# Substitutions in a minibinder against PsbQ-like protein 3

The target is the chloroplastic PsbQ-like protein 3 of *Arabidopsis thaliana*.

Target sequence: SSSANAADFFNFGAPPPEPERTVELAQEGLRKNAENIKRIKEIMIEKKLWKEGGKELRRSASNMKQDFYLIIQAKPPKDRPLFRSLYSSLFNSITKMDYAARDGDETKVLEYYINIVAILDDIFPRI

Starting binder: DDLEFDFGQETFFFSNLLSRVAFNLLNAAETGSPGVAERNIRKAEGYFEEAEEVFREIVATARKMAQ

The two are predicted to dock like this:
């Protein structure tokens, strides 16, 4: 209905974003957090800080959510299901990487990291 | 400790499942095709069931943390 839209659903209980938050700023935010994920993989594997890495992974991913919602809402409605699917695939892989880190499972962390990068490579040309 | 880490991990997963529920319902509302709408609703129902399972895990973790 007109009283509740997608942005309202995902932003319930939060203050409105800054008025100047644009698609360009959201794209920059996604790039920054994608770079953060590369550092988190190194924290996990090279430094063996699995739980610290998992916490940072969840923080970086959560920061991406608002930017994704902004970008999706800027797309024509016919294109939104594709971006929602890419979002879902990305966050599914992030969740799996996080759970693999719980177990210190280096092989699975790398497997899911490679998938995350592949999904991001598919996302960035389209936004 | 490990319980606090598990709680963060489980609640993050829960949040992602709820996003999938919402996205499938949005797809259904926006499509204009009854067949597409129905398929998206069924997917949303499946993710909601999974979210219910994760919710129970979160409650169990929260109860352990309260001890």
């Amino acid at each position: 209905s007109s009283s509740a839209n997608a942005a309202d659903f995902f932003n319930f209980g939060a203050p409105p974003p800054e008025p100047e938050r644009t698609v360009e700023l959201a794209q920059e935010g996604l790039r920054k957090n994608a770079e953060n994920i590369k550092r988190i993989k190194e924290i996990m594997i090279e430094k063996k800080l699995w739980k610290e890495g998992g916490k940072e992974l969840r923080r970086s991913a959560s920061n991406m959510k608002q930017d994704f919602y902004l970008i999706i809402q800027a797309k024509p409605p016919k294109d939104r299901p594709l971006f929602r699917s890419l979002y879902s695939s990305l966050f599914n892989s992030i969740t799996k990487m996080d759970y693999a880190a719980r177990d210190g499972d280096e092989t699975k962390v790398l497997e899911y990291y490679i998938n995350i990068v592949a999904i991001l490579d598919d996302i960035f040309p389209r936004i | 400790d490990d319980l606090e880490f598990d709680f963060g991990q489980e609640t993050f997963f829960f949040s992602n499942l709820l996003s999938r529920v919402a996205f499938n319902l949005l797809n259904a509302a926006e499509t204009g095709s009854p067949g597409v709408a129905e398929r998206n609703i069924r997917k949303a129902e499946g993710y909601f069931e999974e979210a219910e399972e994760v919710f129970r895990e979160i409650v169990a973790t929260a109860r352990k943390m309260a001890q």

All structures and binding effects here are computed, not measured.

## 1. F5M/L26K

In the starting binder, F5 rests against target K51, K55 and R102, and L26 against target F10 and R84. The predicted outcome of F5M/L26K is a large loss of binding. The mutant cannot be placed reliably, so contacts do not tell us which substitution is responsible.

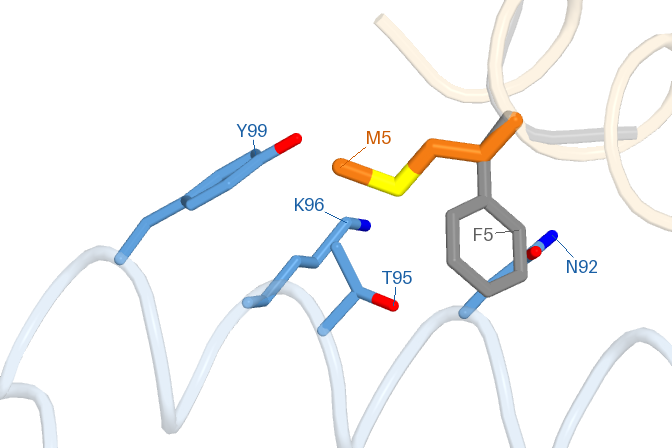
F5M near target T95 and Y99, with the old binder overlaid on the new pose (old side chain gray, new orange, target residues blue). These views use one predicted model apiece and draw its polar contacts as dashes; the text counts only contacts that most of the models share.

## 2. D6E/Q9F/F13H/S19D

Binder D6 pairs with target R102, Q9 hydrogen-bonds to target D98, F13 covers target T95 and Y99, and S19 hydrogen-bonds to target Y69. Against the incumbent, still the starting design, the computed outcome is a large loss. E6 keeps its salt bridge and D19 finds target K65, but F9 gives up the hydrogen bonds and H13 disengages. Those losses may matter, though no substitution is isolated.

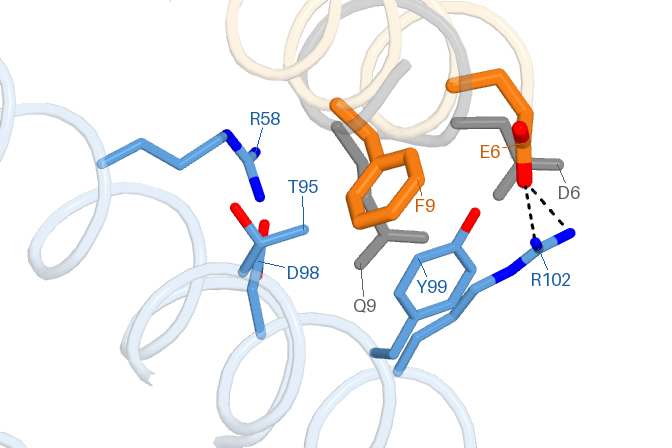
Q9F and D6E beside target D98, Y99 and R102.

## 3. F5Y/G8Y/F12I/S19Y

Binder F5 lies on the target's basic patch, G8 grazes target R58, F12 sits among target R58, A61, F91 and I94, and S19 bonds to target Y69. The prediction for F5Y/G8Y/F12I/S19Y: a much worse binder. No dependable pose emerges, so crowding by the new tyrosines is only a guess.

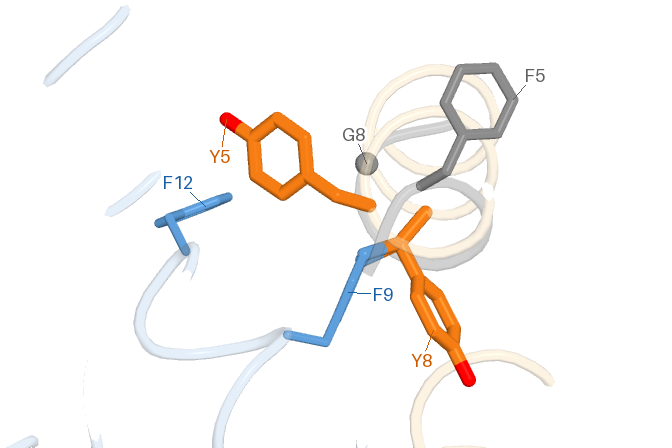
F5Y and G8Y with target F9 and F12, the old binder overlaid on the new pose.

## 4. L26E/N27D/P34E/E57K

Binder L26 and N27 both meet target R84, while P34 and E57, on the second helix, lie outside the interface. My read on this prediction: probably a large loss in affinity. E26 and D27 form salt bridges to target R84, but at the helix's other end D2 and D6 lose theirs to target K51 and R102. Gains at one end may cost the other.

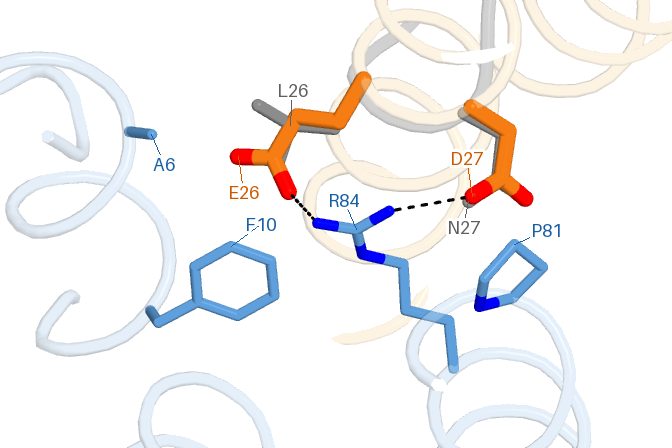
L26E and N27D beside target F10, P81 and R84.

## 5. F5Q/E10Q/A22K/F23H

Binder F5 contacts the basic patch, E10 skims target Y99, A22 meets target F9 and F10, and F23 nestles among target Y69, I72, R84 and Y87. With these substitutions, modelled binding appears greatly diminished. The pose is uncertain; plausibly, too much nonpolar surface goes at once.

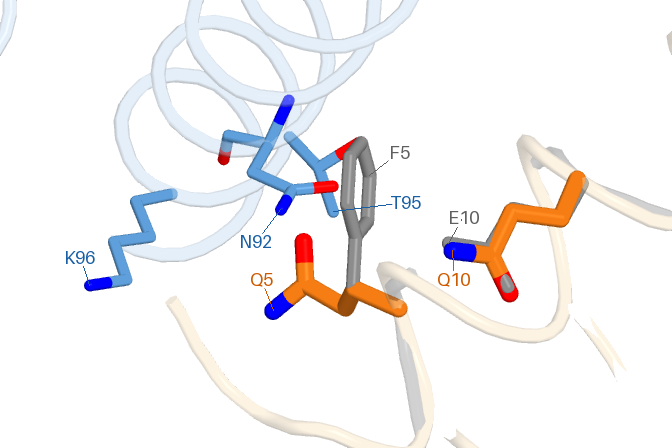
F5Q and E10Q with target N92, T95 and K96, the old binder overlaid on the new pose.

## 6. F5D

Here only binder F5 changes, removing the ring from target K51, K55 and R102. The predicted outcome of F5D is a loss of binding. D5 makes salt bridges to target K55 and R58, but binder D6 lets go of target R102, and binder S19 of target Y69. In this background, the new charge pairs apparently fail to cover the losses.

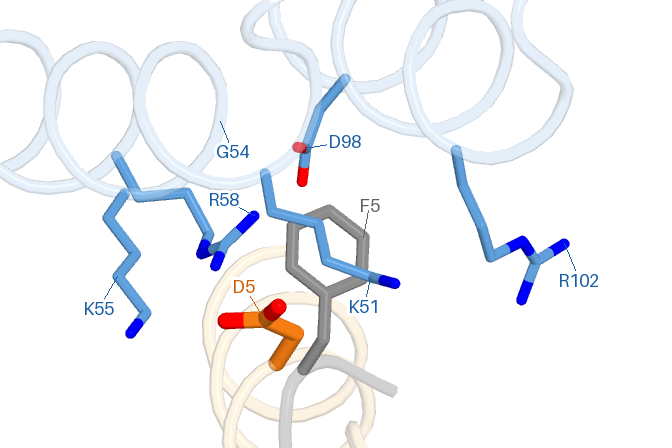
F5D among target K51, K55, R58 and R102.

## 7. F5D/F13H

The same substitution now comes with a change at binder F13, which lies over target T95 and Y99. Relative to the incumbent, the computed outcome is a wash, and the starting design stays. D5 pairs with target K51 and K55, while H13 keeps the ring contacts and adds a hydrogen bond to target Y99. Since F5D alone loses ground, F13H seems to compensate, perhaps through that bond, which is absent in mutant 2.

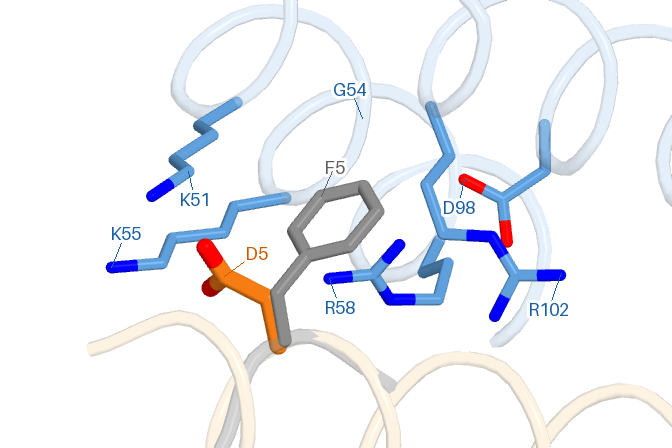
F5D in the double mutant, with target K51, K55 and R58.

## 8. F23R/L26K

Binder F23 occupies the site lined by target Y69, I72, R84 and Y87, and L26 leans on target F10 and R84. The prediction for F23R/L26K: a far worse binder. The pose changes, leaving R23 just brushing target S62 and K26 without a partner. I suspect that positive charges near target R84, combined with lost hydrophobic contact, dislodge the helix.

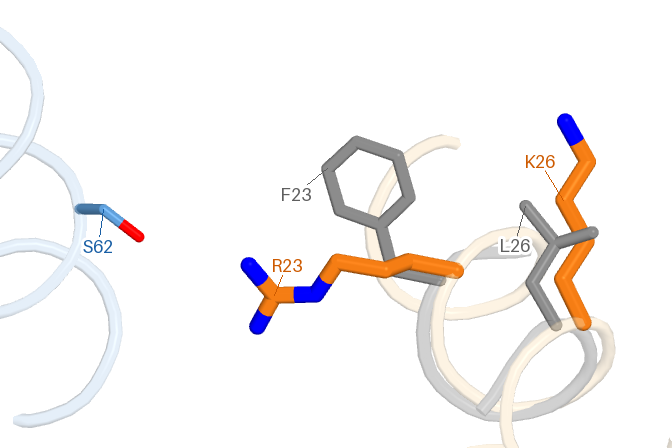
F23R and L26K with target S62, the old binder overlaid on the new pose.

## 9. Q9S/R20D

Binder Q9 hydrogen-bonds to target D98 and touches target Y99 and R102, while R20 lies against target S88. My read on this prediction: probably a gain in affinity, making Q9S/R20D the incumbent. S9 bonds to target R58 and D98, D20 to target S88 and N92, and binder N16 reaches the backbone of target F91. Shorter polar side chains may let the helix seat better, though neither substitution can be credited alone.

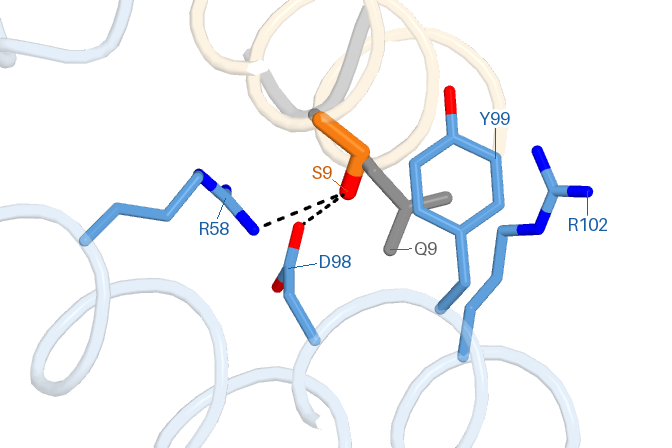
Q9S beside target R58, D98 and Y99.

## 10. N27D

Binder N27 touches target P81 and hydrogen-bonds to target R84. In the presence of N27D, predicted binding appears unaffected, so N27 stays. The hydrogen bond becomes a salt bridge, whose benefit may be offset by the cost of desolvating a charge. N27D alone is therefore unlikely to explain mutant 4.

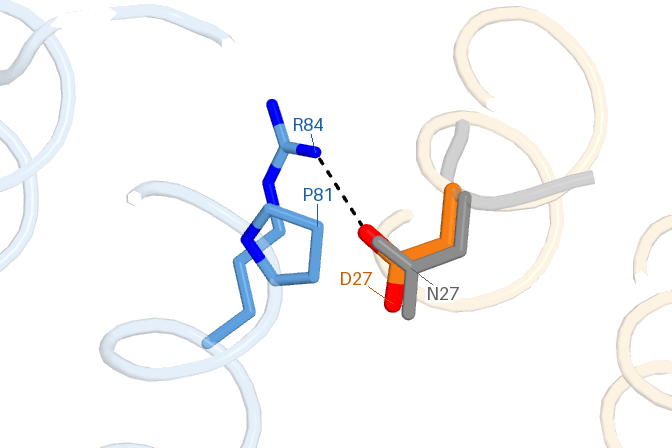
N27D beside target P81 and R84.

## 11. F5D/G8E/E10A/F13H

In the incumbent, F5 contacts target K51, G54 and R102, G8 and E10 graze target R58 and Y99 respectively, and F13 covers target T95 and Y99. The predicted outcome is a gain in binding, and all four substitutions are carried forward.

D5 and E8 both form salt bridges with target K55 and R58, and H13 again hydrogen-bonds to target Y99; A10 remains peripheral. Acids facing a basic patch make chemical sense, but the gain belongs to the set.

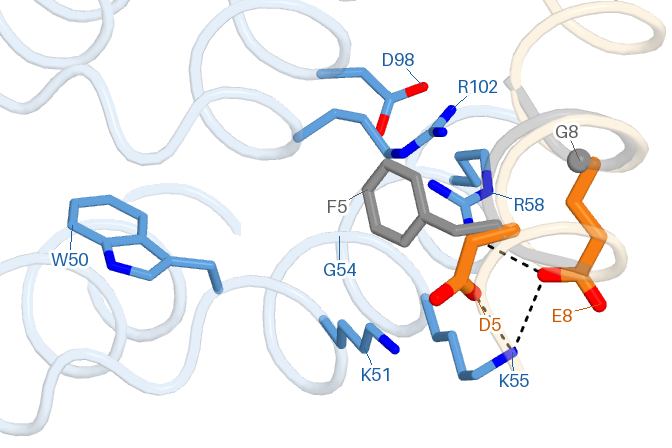
F5D and G8E facing target K51, K55, R58 and R102.

## 12. S19D

Binder S19 now rests against target F10. With the incumbent as the comparison, the computed outcome for S19D is a slight gain, and it is kept. D19 forms a salt bridge with target K65 and a hydrogen bond with target Y87, so the carboxylate probably suits these donors. The same substitution appears in mutant 2, a reminder that a losing set can hide a useful change.

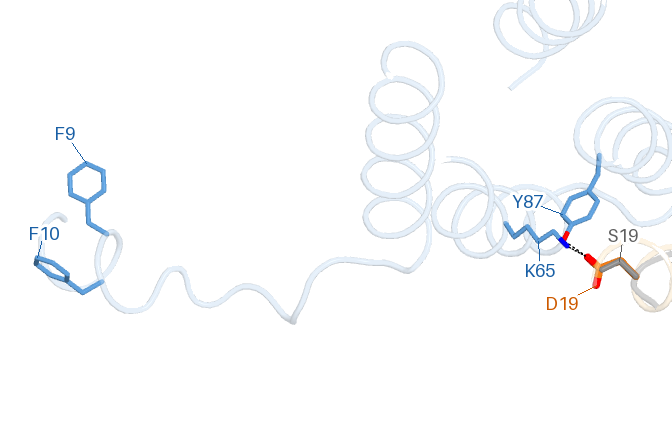
S19D with target F10, K65 and Y87.

## 13. D5F/E8G

Binder D5 pairs with target K51, K55 and R58, and E8 with the latter two; both now revert to their starting residues. The prediction for D5F/E8G: no real change in binding, so the incumbent stands. F5 spreads over target K51, G54, K55 and R102, and the G8 backbone bonds to target R58. In this background, a ring against long basic side chains seems able to replace charge pairing.

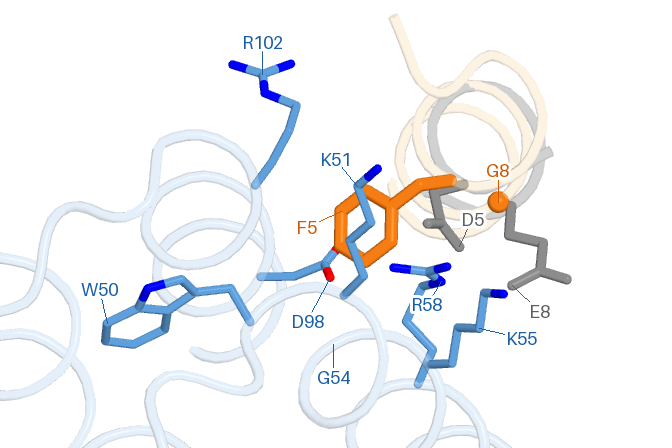
D5F and E8G facing target K51, K55, R58 and R102.

## 14. F12S

Binder F12 sits mid-interface against target A61, K65, I94 and T95. My read on the F12S prediction: probably no real difference, and F12 is retained. S12 makes only glancing contact with target R58, K65 and T95. The contacts do not explain why losing so large a side chain costs so little.

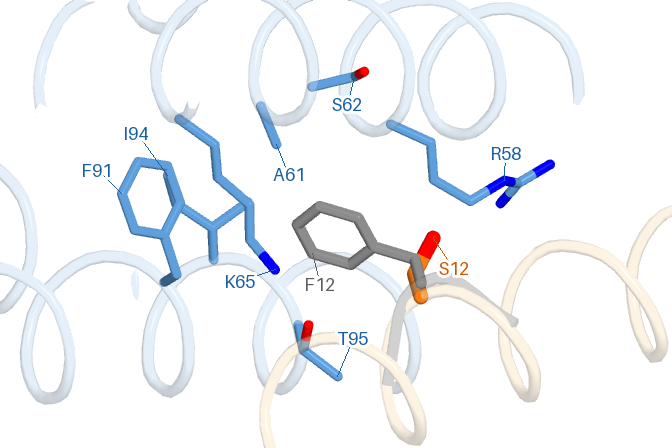
F12S among target A61, K65, I94 and T95.

## 15. E8G

This mutant removes only the binder's E8 side chain, which bridges to target K55 and R58. With E8G, modelled binding appears unaffected, and E8 stays. G8 hardly reaches target R58, and binder D5 also loses its links to target K55 and R58. These salt bridges seem dispensable here, perhaps helped by a new bond from binder D19 to target Y69.

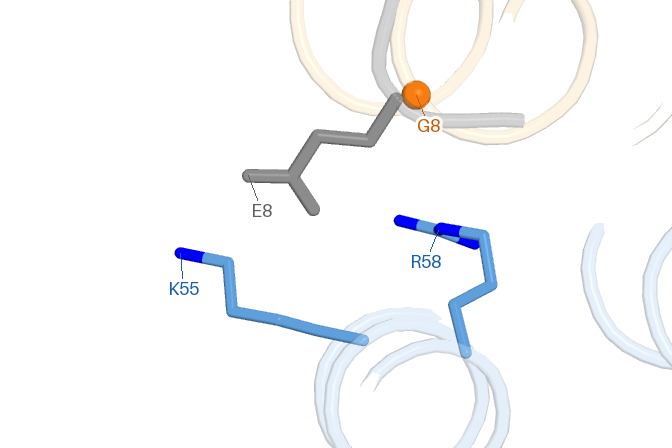
E8G beside target K55 and R58.

## 16. D5Y/E8I

Binder D5 and E8, both paired with target K55 and R58, give way to bulky neutral residues. The predicted outcome of D5Y/E8I is a loss of binding. Y5 lies across the basic patch and I8 scarcely engages, while binder D6 loses its bridge to target R102 and S9 its bond to target R58. Since D5F/E8G removes the same charges harmlessly, shape or bulk is the likelier cause.

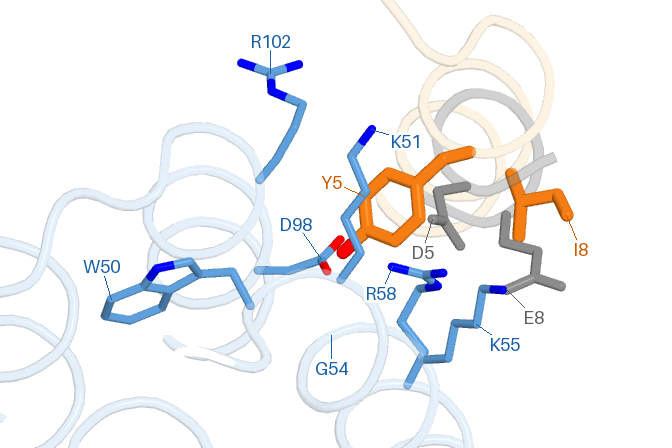
D5Y and E8I facing target K51, K55, R58 and R102.

## 17. D6E/E8G/F23H/L26E

Binder D6 pairs with target R102 and E8 with target K55 and R58; F23 contacts target I72, R84 and Y87, and L26 also meets that arginine. Against the incumbent, the computed outcome is a wash, and nothing is adopted.

The salt bridges at binder positions 6 and 8 disappear and H23 loses target I72, but E26 pairs with target R84 and binder E30 with target R80. These changes may roughly cancel.

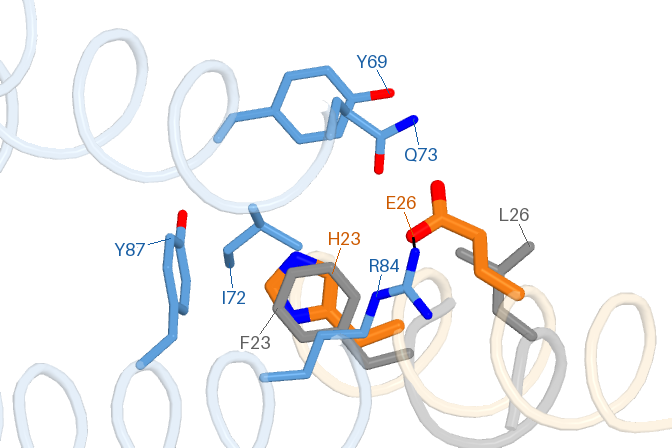
F23H and L26E near target I72, R84 and Y87.

## 18. A10W/E30W

Binder A10 only skirts target Y99, while E30 forms a salt bridge with target R84. The prediction for A10W/E30W: a worse binder. W10 settles against target Y99, but W30 finds no lasting partner. The lost charge pair may outweigh the added aromatic contact, although neither substitution is tested alone.

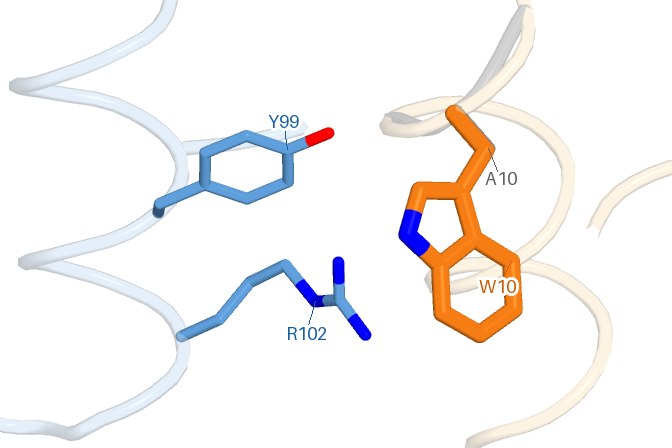
A10W beside target Y99 and R102.

## The resulting design

The best design is mutant 12, which carries F5D/G8E/Q9S/E10A/F13H/S19D/R20D. It is predicted to bind far better than the start, with a confidently modelled interface.

Final binder: DDLEDDFESATFHFSNLLDDVAFNLLNAAETGSPGVAERNIRKAEGYFEEAEEVFREIVATARKMAQ

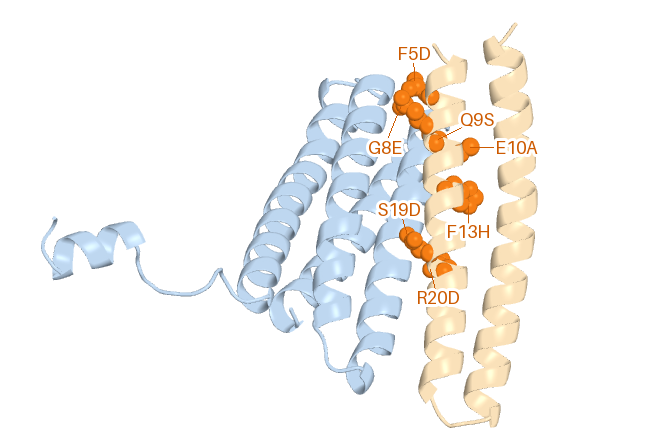
The final complex, with the target pale blue, the binder pale orange and side chains that differ from the start as orange spheres.

## What the target wants

The predictions favor a helix that presents acidic and short polar side chains to the target's lysine- and arginine-rich face. In the middle, they favor binder S9 against target R58 and D98, together with binder D20 against target S88 and N92. Binder D19 adds a little at target K65 and Y87, and binder H13 offers target Y99 both a ring and a hydrogen bond. Binder S15 and N16 also bond to target K65 but are never varied.

At the helix's N-terminal end, binder D1, D2, D5, D6 and E8 meet the patch formed by target K51, K55, R58 and R102. There is latitude here: in the final background, F5 with G8 does about as well, as does serine at position 12 further along. At the C-terminal end, binder F23, L26, N27 and E30 surround target R84. The predictions favor keeping a ring at 23 and an acid at 30, and tolerate aspartate at 27.

The changes to avoid, all seen only in combinations, are positive charges at binder positions 22, 23 and 26, tyrosine at 5 with a bulky neutral residue at 8, phenylalanine at 9, and tryptophans at 10 and 30.